# Redesigning an antibody against ThiS

The target is the thiamine biosynthesis protein ThiS from Alicyclobacillus: MRIRLNGKDVSLPDGMTLRDLVRQYELDGEPVAIERNGQIVDRQAFEAEVIQDGDVIEMVRFVGGG

The starting binder is an antibody Fv: VH: QVQLQESGPGLVKPSETLSLTCTVSGGSVSSGKSYDGWIRQPPGKGLEWIGSIDSSGSTDYNPSLKSRVTISVDTSKNQFSLKMNSMTAADTAVYYCARAGGDDDGNPVIREIYTMAYWGQGTLVTVSS VL: QSALTQPPSVSGAPGQRVAISCTGSSAGSGGSSFEHWYQQLPRTAPKLLIYGNIFRASGVPDRFSGSQSGTSASLVITGLQPEDEADYFCQSTDFRSPYDVFGTGTKVTVL

Predicted structure:
């Protein structure tokens, strides 16, 4: 499937969750936030949120929080 | 542990240039991923971000101050500095240096949002004749 | 000139809950933004409490929490203690711009 991640086109395997995306970028356990299609997704929902073709995702890591 | 310390004059005459330096210990201004900045607070008032500099030397400035502010790094002394031209009484404030550091993950797709976790003690700068 | 508005003051008795709102043009634009919160004890430097709306900085007690609803963000202090008497500042950032301005500040008074 194809998504737009942080303003760039990215191809991903079908069936990936938002948690799988975080792990692919080696950010598991890091203070990250995800906006999916204009809505911020609760961290607790990352494992249940399956990424869909054409999703627009913004993913950030917060730095300096300890 | 990262520690920051401001130094510079506590008194500046109107129209003169303020020059402040922040000395960093327990971290580097030039290696790794860092974002170092200056924030000021007029007595009894709120915080105002002045500007920041990253480890590559790229700067961001508050648009309202940009015309008179320069932030720079001295890697040999592990310091970053603030120069602010044309000081007036309205610029009297406590000036803080602050750092938002983090690890470089090497991923150009990931955006980072910097938060200031490390602050100096602050230094009062008075603008008076 | 501040783009972020906070109530000038809030108060509560020890053990009570207080909440501080932060509203601004970036949060009100319908775009995504993240709020950070700082505590400033009298005559000290600000200390980061909450970042990215909900993450506690190292060493910050669980009685401090952050939330976002619609166009505003909130810092909540439960189990209010005398040492929480301080000024609190929000700072907003969005996904598309590295920095926003600080909020106007809120004095928390413990009765």
């Amino acid at each position: 499937m194809r998504i737009r991640l942080n303003g760039k086109d990215v191809s991903l395997p079908d069936g990936m969750t938002l948690r799988d995306l975080v792990r692919q970028y080696e950010l598991d356990g890091e203070p990250v936030a995800i906006e999916r299609n204009g809505q911020i997704v609760d961290r607790q929902a990352f494992e249940a949120e399956v990424i869909q073709d054409g999703d627009v995702i913004e993913m950030v890591r917060f730095v300096g929080g300890g | 542990q990262v520690q920051l310390q401001e130094s510079g004059p506590g008194l500046v005459k109107p129209s003169e240039t303020l020059s402040l330096t922040c000395t960093v210990s327990g971290g580097s201004v030039s290696s790794g991923k860092s974002y170092d900045g200056w924030i000021r607070q007029p007595p009894g008032k709120g915080l105002e971000w002045i500007g920041s500099i990253d480890s590559s030397g790229s700067t961001d400035y508050n648009p309202s101050l940009k015309s008179r502010v320069t932030i720079s790094v001295d890697t040999s002394k592990n310091q970053f500095s603030l120069k602010m031209n044309s000081m007036t009484a309205a610029d009297t404030a406590v000036y803080y240096c602050a750092r938002a550091g983090g690890d470089d993950d090497g991923n150009p797709v990931i955006r980072e949002i910097y938060t200031m976790a490390y602050w100096g003690q602050g230094t009062l700068v008075t603008v008076s004749s | 000139q501040s783009a972020l508005t906070q109530p000038p003051s809030v108060s509560g008795a020890p053990g009570q809950r207080v909440a501080i709102s932060c509203t601004g043009s970036s949060a009100g634009s319908g775009g995504s933004s993240f709020e950070h919160w700082y505590q400033q004890l009298p005559r000290t430097a600000p200390k980061l409490l909450i970042y990215g709306n909900i993450f506690r900085a190292s060493g910050v007690p669980d009685r401090f929490s952050g939330s976002q609803s619609g166009t505003s963000a909130s810092l909540v202090i439960t189990g209010l203690q005398p040492e929480d008497e301080a000024d609190y500042f929000c700072q907003s950032t969005d996904f598309r711009s590295p920095y926003d301005v600080f909020g106007t500040g809120t004095k928390v008074t413990v009765l």

The site centers on the target strand running from E58 to V63 and the glycine tail after it. The antibody's CDR-H3 loop pairs with this strand, backbone to backbone, while the light chain covers target F62 and reaches P31, E35, I40 and R43.

Structures and binding effects here are all computed predictions, not measurements. Numbering is sequential along each chain. Binder residues are marked heavy or light, and each trial starts from the running best.

## Heavy I113V and light G52L

Heavy I113 rests on target V60 and F62 and makes backbone hydrogen bonds with R61 and V63. Light G52 only grazes target F62. The predicted effect of the replacements on binding is unfavorable.

No reliable pose emerges. Leucine may crowd a space that suits glycine, or valine may cover the strand less well.

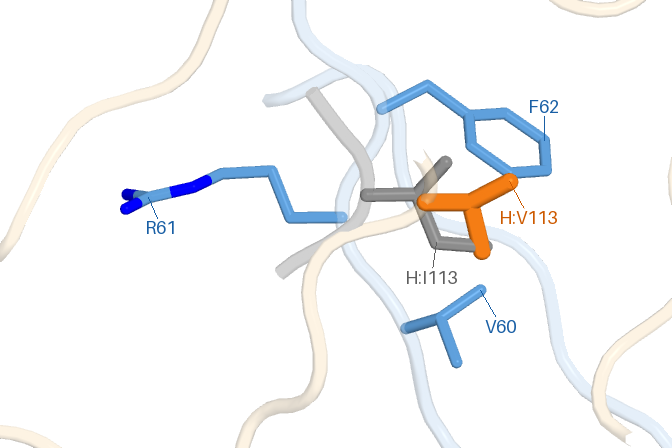
Heavy I113V beside target V60, R61 and F62, with the old side chain gray, the new one orange and the target blue. Only one of the repeated predictions is pictured each time, with dashes for its possible hydrogen bonds; the text goes by what most predictions agree on, which may be fewer bonds.

## Light S33Y/A57I

Light S33 has no lasting target contact, and light A57 brushes target G65. With both replaced, predicted affinity is maintained.

The isoleucine settles against target G65, while the tyrosine just reaches I40. These edge contacts seem to add little.

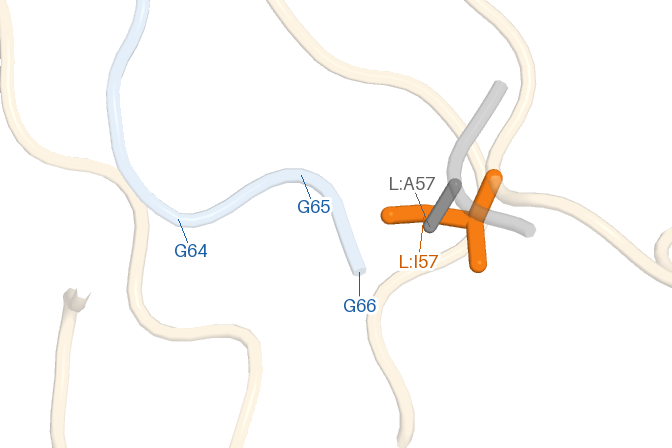
Light A57I near target G64, G65 and G66.

## Heavy A117S

Heavy A117 lies against target G64. After the replacement, the binder is expected to roughly match the running best in affinity.

Serine adds a hydrogen bond to the target G64 backbone, but light S32 loses its bond to target E35. The two changes may offset each other.

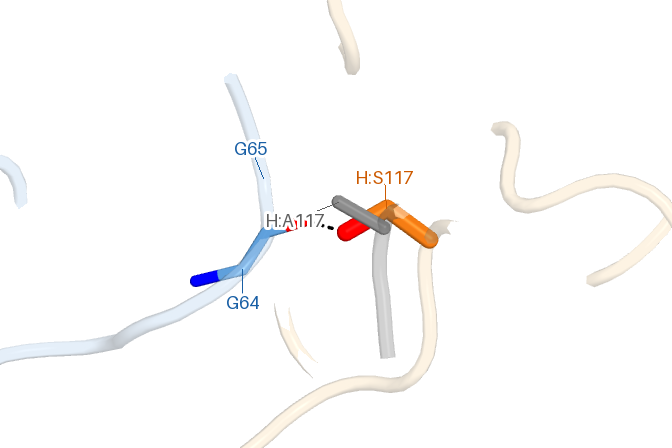
Heavy A117S beside target G64 and G65.

## Heavy T115S

Heavy T115 bonds to the target V63 backbone through both its own backbone and its hydroxyl. Carrying serine, the binder is predicted to attach about as firmly.

Both bonds survive, although light S32 and H36 lose contacts. Threonine's methyl group appears dispensable here.

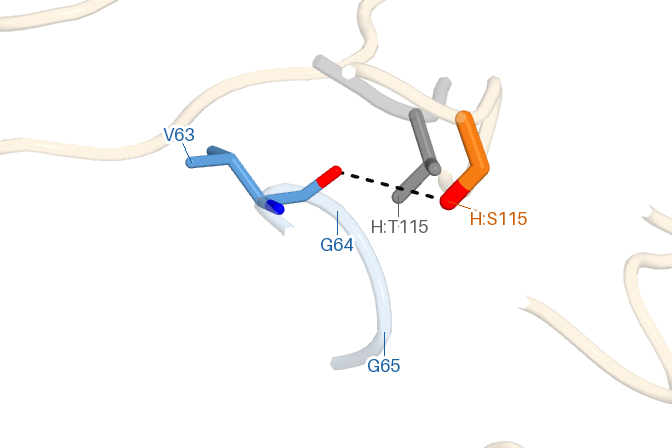
Heavy T115S along target V63, G64 and G65.

## Light Y51L/S58A

Light Y51, a framework residue, touches target P31, F62 and G65. Light S58 shares a backbone hydrogen bond with target G65. The computed effect on binding is neutral.

Leucine gives up target P31 but keeps F62 and G65. Alanine preserves the backbone bond and reaches target G66. A smaller hydrophobic residue seems adequate at light 51, at least in this pairing.

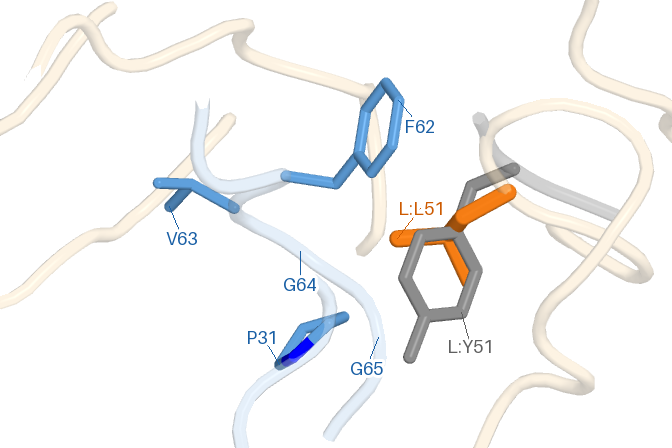
Light Y51L among target P31, F62 and G65.

## Light Y51D/F55I

Light Y51 and F55 both cover target P31 and F62, and the phenylalanine also meets target V32 and R43. With these replacements, predicted affinity worsens sharply.

The complex has no dependable pose. A charge beside hydrophobic surface and the loss of two aromatic rings are both plausible causes.

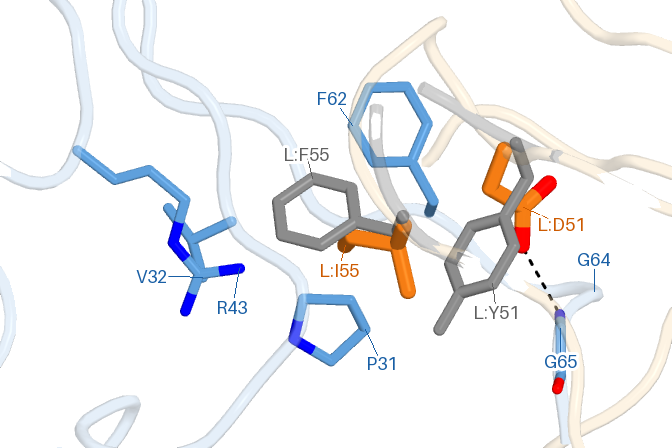
Light F55I and Y51D around target P31, V32, R43 and F62.

## Heavy G101S/D105P

Heavy G101 makes a backbone hydrogen bond with target G64, and heavy D105 forms a salt bridge with target R61. After the replacements, the binder shows a predicted gain in affinity and becomes the running best.

Both interactions disappear. Serine skims target V63 and G64, and proline leans on R61. Meanwhile, heavy R111 gains a backbone bond with target M59, and heavy T115 meets target F62. The loop may sit better along the strand, though neither replacement can be credited alone.

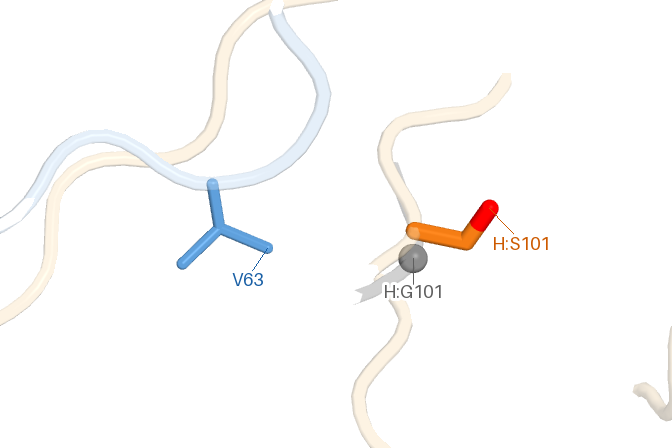
Heavy G101S near target V63.

## Heavy T115V

Heavy T115 now touches target F62, and its hydroxyl bonds to the target backbone at V63 and G65. Carrying valine, the binder is predicted to attach more firmly, and the replacement is kept.

Valine loses the hydroxyl bonds, retains the backbone pairing with target V63 and nestles against F62 and G65. Since serine made little difference earlier, the likely benefit is extra nonpolar surface, with no hydroxyl to strip of water.

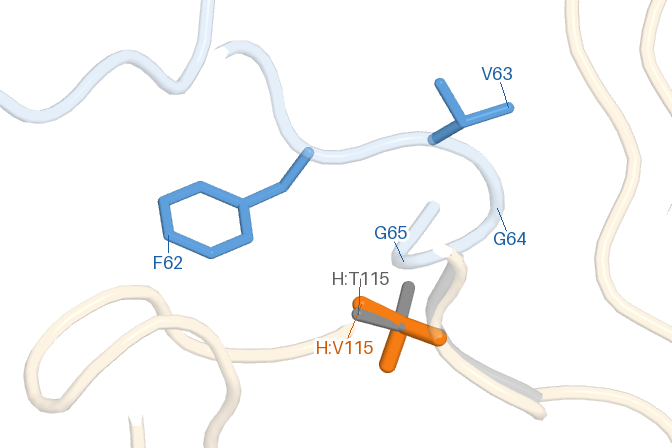
Heavy T115V beside target F62 through G65.

## Light I54Y/F55L

Light I54 rests on target R43, while light F55 spans target P31, V32, R43 and F62. The modelled effect on binding is unfavorable.

Tyrosine adds contact with target D42 and a bond to the R43 backbone, but leucine holds only P31 and F62. The phenylalanine ring's broad coverage may be worth more than those additions.

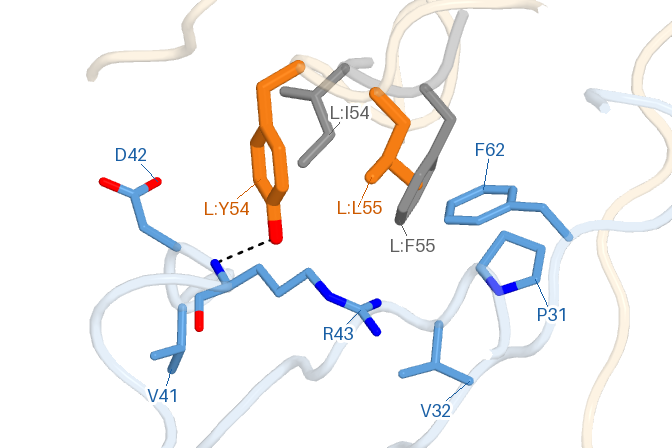
Light F55L and I54Y with target P31, V32, D42, R43 and F62.

## Heavy S101V/V109G

Heavy S101 lightly touches target V63 and G64. Heavy V109 contacts target Y25 and bonds through its backbone to N6. With both replaced, predicted affinity improves, giving a new running best.

Heavy V101 remains peripheral, and heavy G109 keeps only the bond to target N6. The contacts do not explain the gain, though glycine might ease strain in the loop.

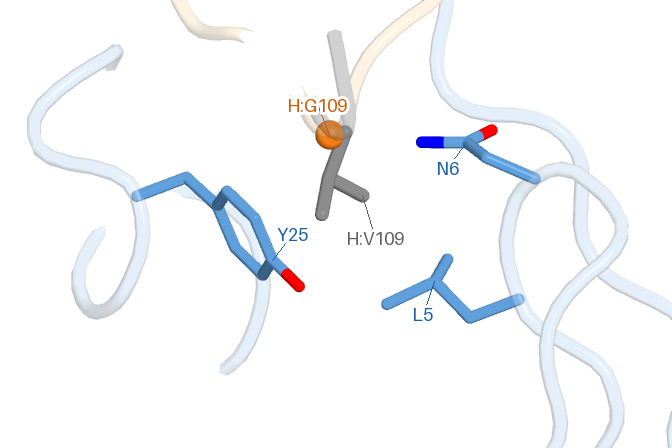
Heavy V109G near target L5, N6 and Y25.

## Heavy K33N and light S32T

Heavy K33 lies against target V63, and light S32 hydrogen-bonds to target E35 and the G38 backbone. After the replacements, expected affinity is level with the running best.

Asparagine only grazes target R61 and V63. Threonine still bonds to target E35 and exchanges G38 for contact with I40. Overall, the trade looks even.

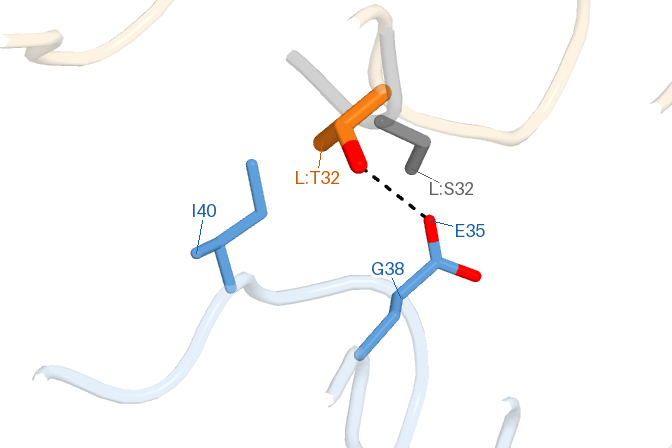
Light S32T with target E35, G38 and I40.

## Heavy D104N/I113E

Heavy D104 brushes target R61, while heavy I113 covers target V60 and F62. Carrying both replacements, the binder is predicted to attach far less firmly.

Asparagine makes no lasting contact. Glutamate keeps isoleucine's neighbors and backbone bonds, so the likely cost is burying a charge against hydrophobic side chains.

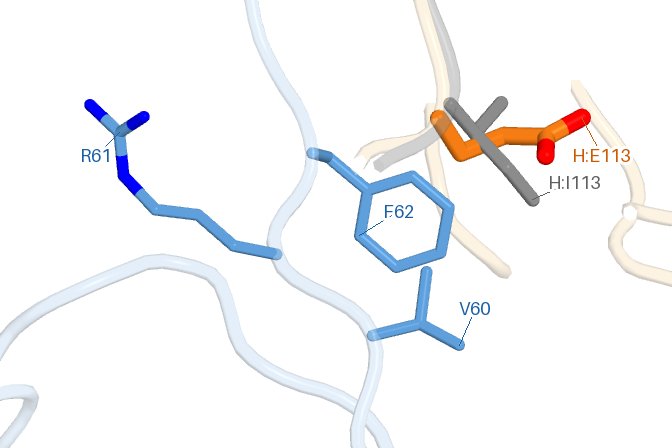
Heavy I113E against target V60, R61 and F62.

## Light S32D/I54L

Light S32 bonds to target E35 and G38, and light I54 touches target R43. The predicted effect on binding is strongly unfavorable.

Leucine still meets target R43. Aspartate loses both of serine's side-chain bonds and holds target E35 only through its backbone. Repulsion between the two carboxylates is the likelier cause, although it is not tested alone.

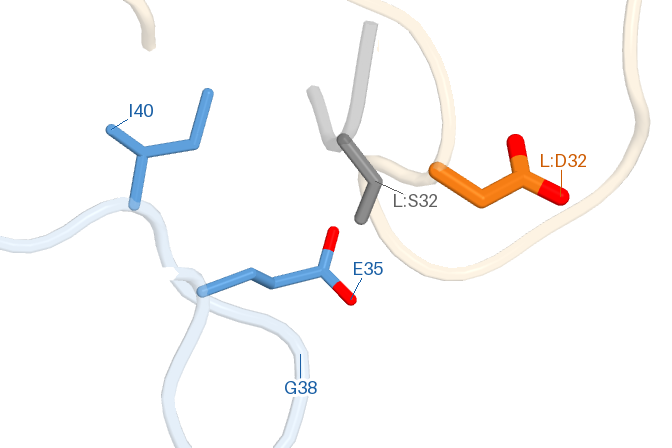
Light S32D beside target E35, G38 and I40.

## Heavy D60N/V115P

Heavy D60 has no stable contact with the target. Heavy V115 touches target F62 and G65 and pairs with the V63 backbone. With these replacements, computed affinity worsens.

Asparagine stays out of contact, while proline loses the backbone bond and merely skims target V63 through G65. Proline has no amide hydrogen to donate, which probably breaks the strand pairing here.

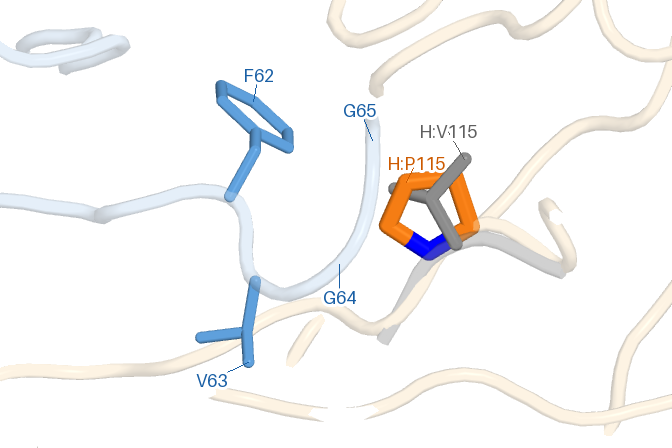
Heavy V115P along target F62 through G65.

## Heavy I113S

Heavy I113 bridges target V60 and F62. After its replacement by serine, the binder shows a predicted loss in affinity relative to the running best.

Serine keeps both backbone bonds and touches target F62, but no longer reaches V60. Heavy N107 and R111 each lose a hydrogen bond too. This single replacement suggests that hydrophobic bulk matters beyond the backbone pairing.

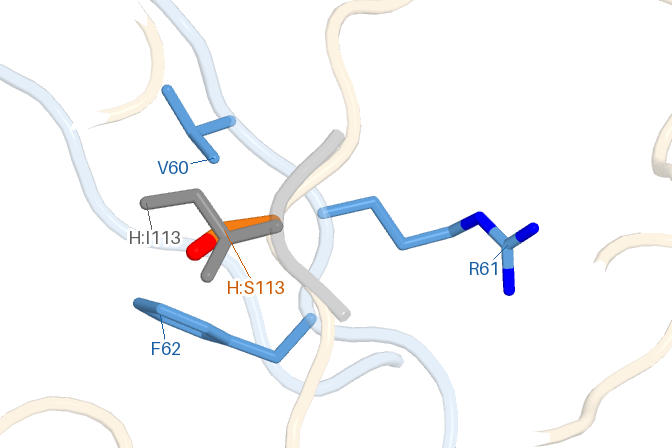
Heavy I113S beside target V60, R61 and F62.

## Heavy N107H/G109V

Heavy N107 bonds to the target Y25 backbone, and heavy G109 to target N6. Carrying the pair of replacements, the binder is expected to attach less firmly.

Both bonds persist, both new side chains touch target Y25, and valine also reaches L5. Elsewhere, heavy V115 loses target G65 and light F55 loses target V32. Added bulk may shift the binder, consistent with the earlier gain when glycine came in.

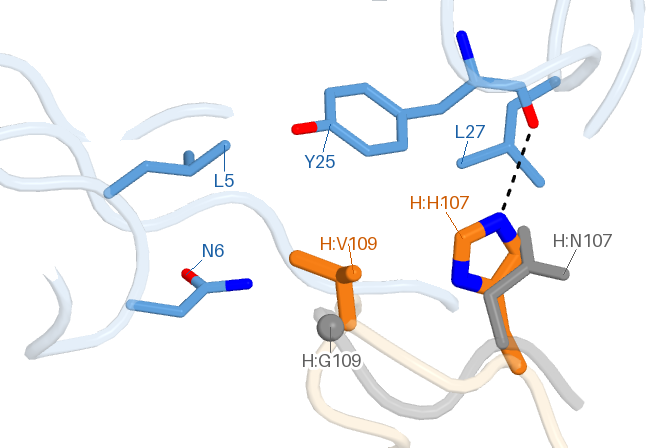
Heavy G109V and N107H near target L5, N6, Y25 and L27.

## Light S32T/S33A

Light S32 bonds to target E35 and G38, while light S33 grazes target I40. The modelled effect on binding is neutral.

Threonine again holds target E35 and trades G38 for I40, and alanine stays as marginal as the serine it replaces. Either small hydroxyl side chain seems to suit light 32.

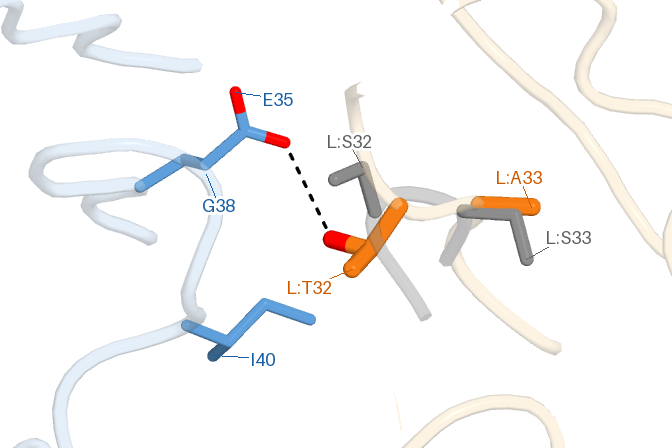
Light S32T and S33A with target E35, G38 and I40.

## Heavy D104S and light G31R

Heavy D104 makes slight contact with target R61, as light G31 does with target I40. With both replaced, predicted affinity is maintained.

Serine hydrogen-bonds to target R61, and arginine forms a salt bridge with target E35. These bonds may do little more than repay lost interactions with water.

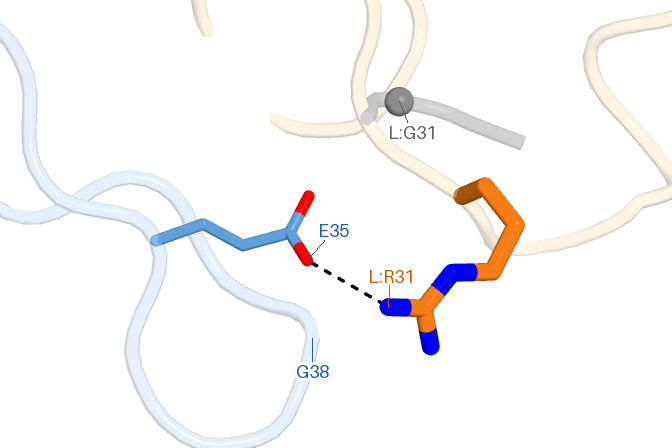
Light G31R near target E35 and G38, with the old binder laid onto the new pose.

## The final design: heavy G101V/D105P/V109G/T115V

The best design overall is: VH: QVQLQESGPGLVKPSETLSLTCTVSGGSVSSGKSYDGWIRQPPGKGLEWIGSIDSSGSTDYNPSLKSRVTISVDTSKNQFSLKMNSMTAADTAVYYCARAVGDDPGNPGIREIYVMAYWGQGTLVTVSS VL: QSALTQPPSVSGAPGQRVAISCTGSSAGSGGSSFEHWYQQLPRTAPKLLIYGNIFRASGVPDRFSGSQSGTSASLVITGLQPEDEADYFCQSTDFRSPYDVFGTGTKVTVL

It is predicted to bind far better than the start, with a confidently modelled interface. All four replacements lie in CDR-H3, and only heavy T115V is tested alone.

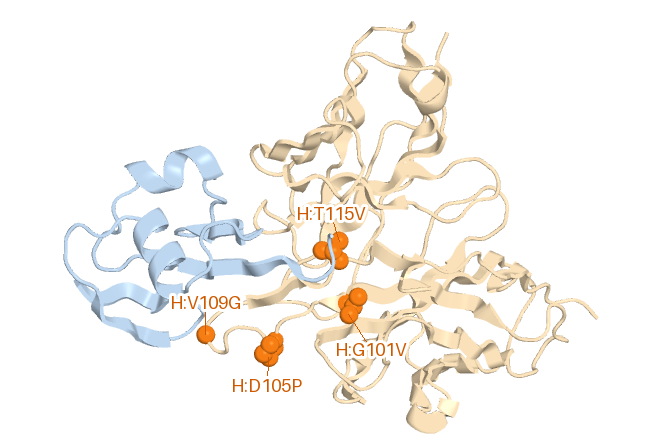
The final complex, with the target pale blue, the binder pale orange and side chains that differ from the start as orange spheres.

## What ThiS wants from a binder

The predictions favor a loop that pairs with the backbone of target M59, R61 and V63, here through heavy R111, I113 and V115. They favor isoleucine at heavy 113 and valine at heavy 115, both nonpolar and both against target F62. Light F34, Y51 and F55 extend that hydrophobic cover, and leucine appears tolerable at light 51.

Around this core, the favored design matches charges: heavy R111 with target E58, heavy E112 with target R61, and light R96 with target E35. Serine or threonine fits light 32. Proline at heavy 105 and glycine at heavy 109 accompany predicted gains, possibly through loop shape.

The predictions argue against a small polar residue at heavy 113. Paired replacements also caution against acidic residues at heavy 113, light 32 or light 51, proline at heavy 115, extra bulk at heavy 107 and 109, and loss of the ring at light 55. Additional contacts at the rim bring little predicted benefit.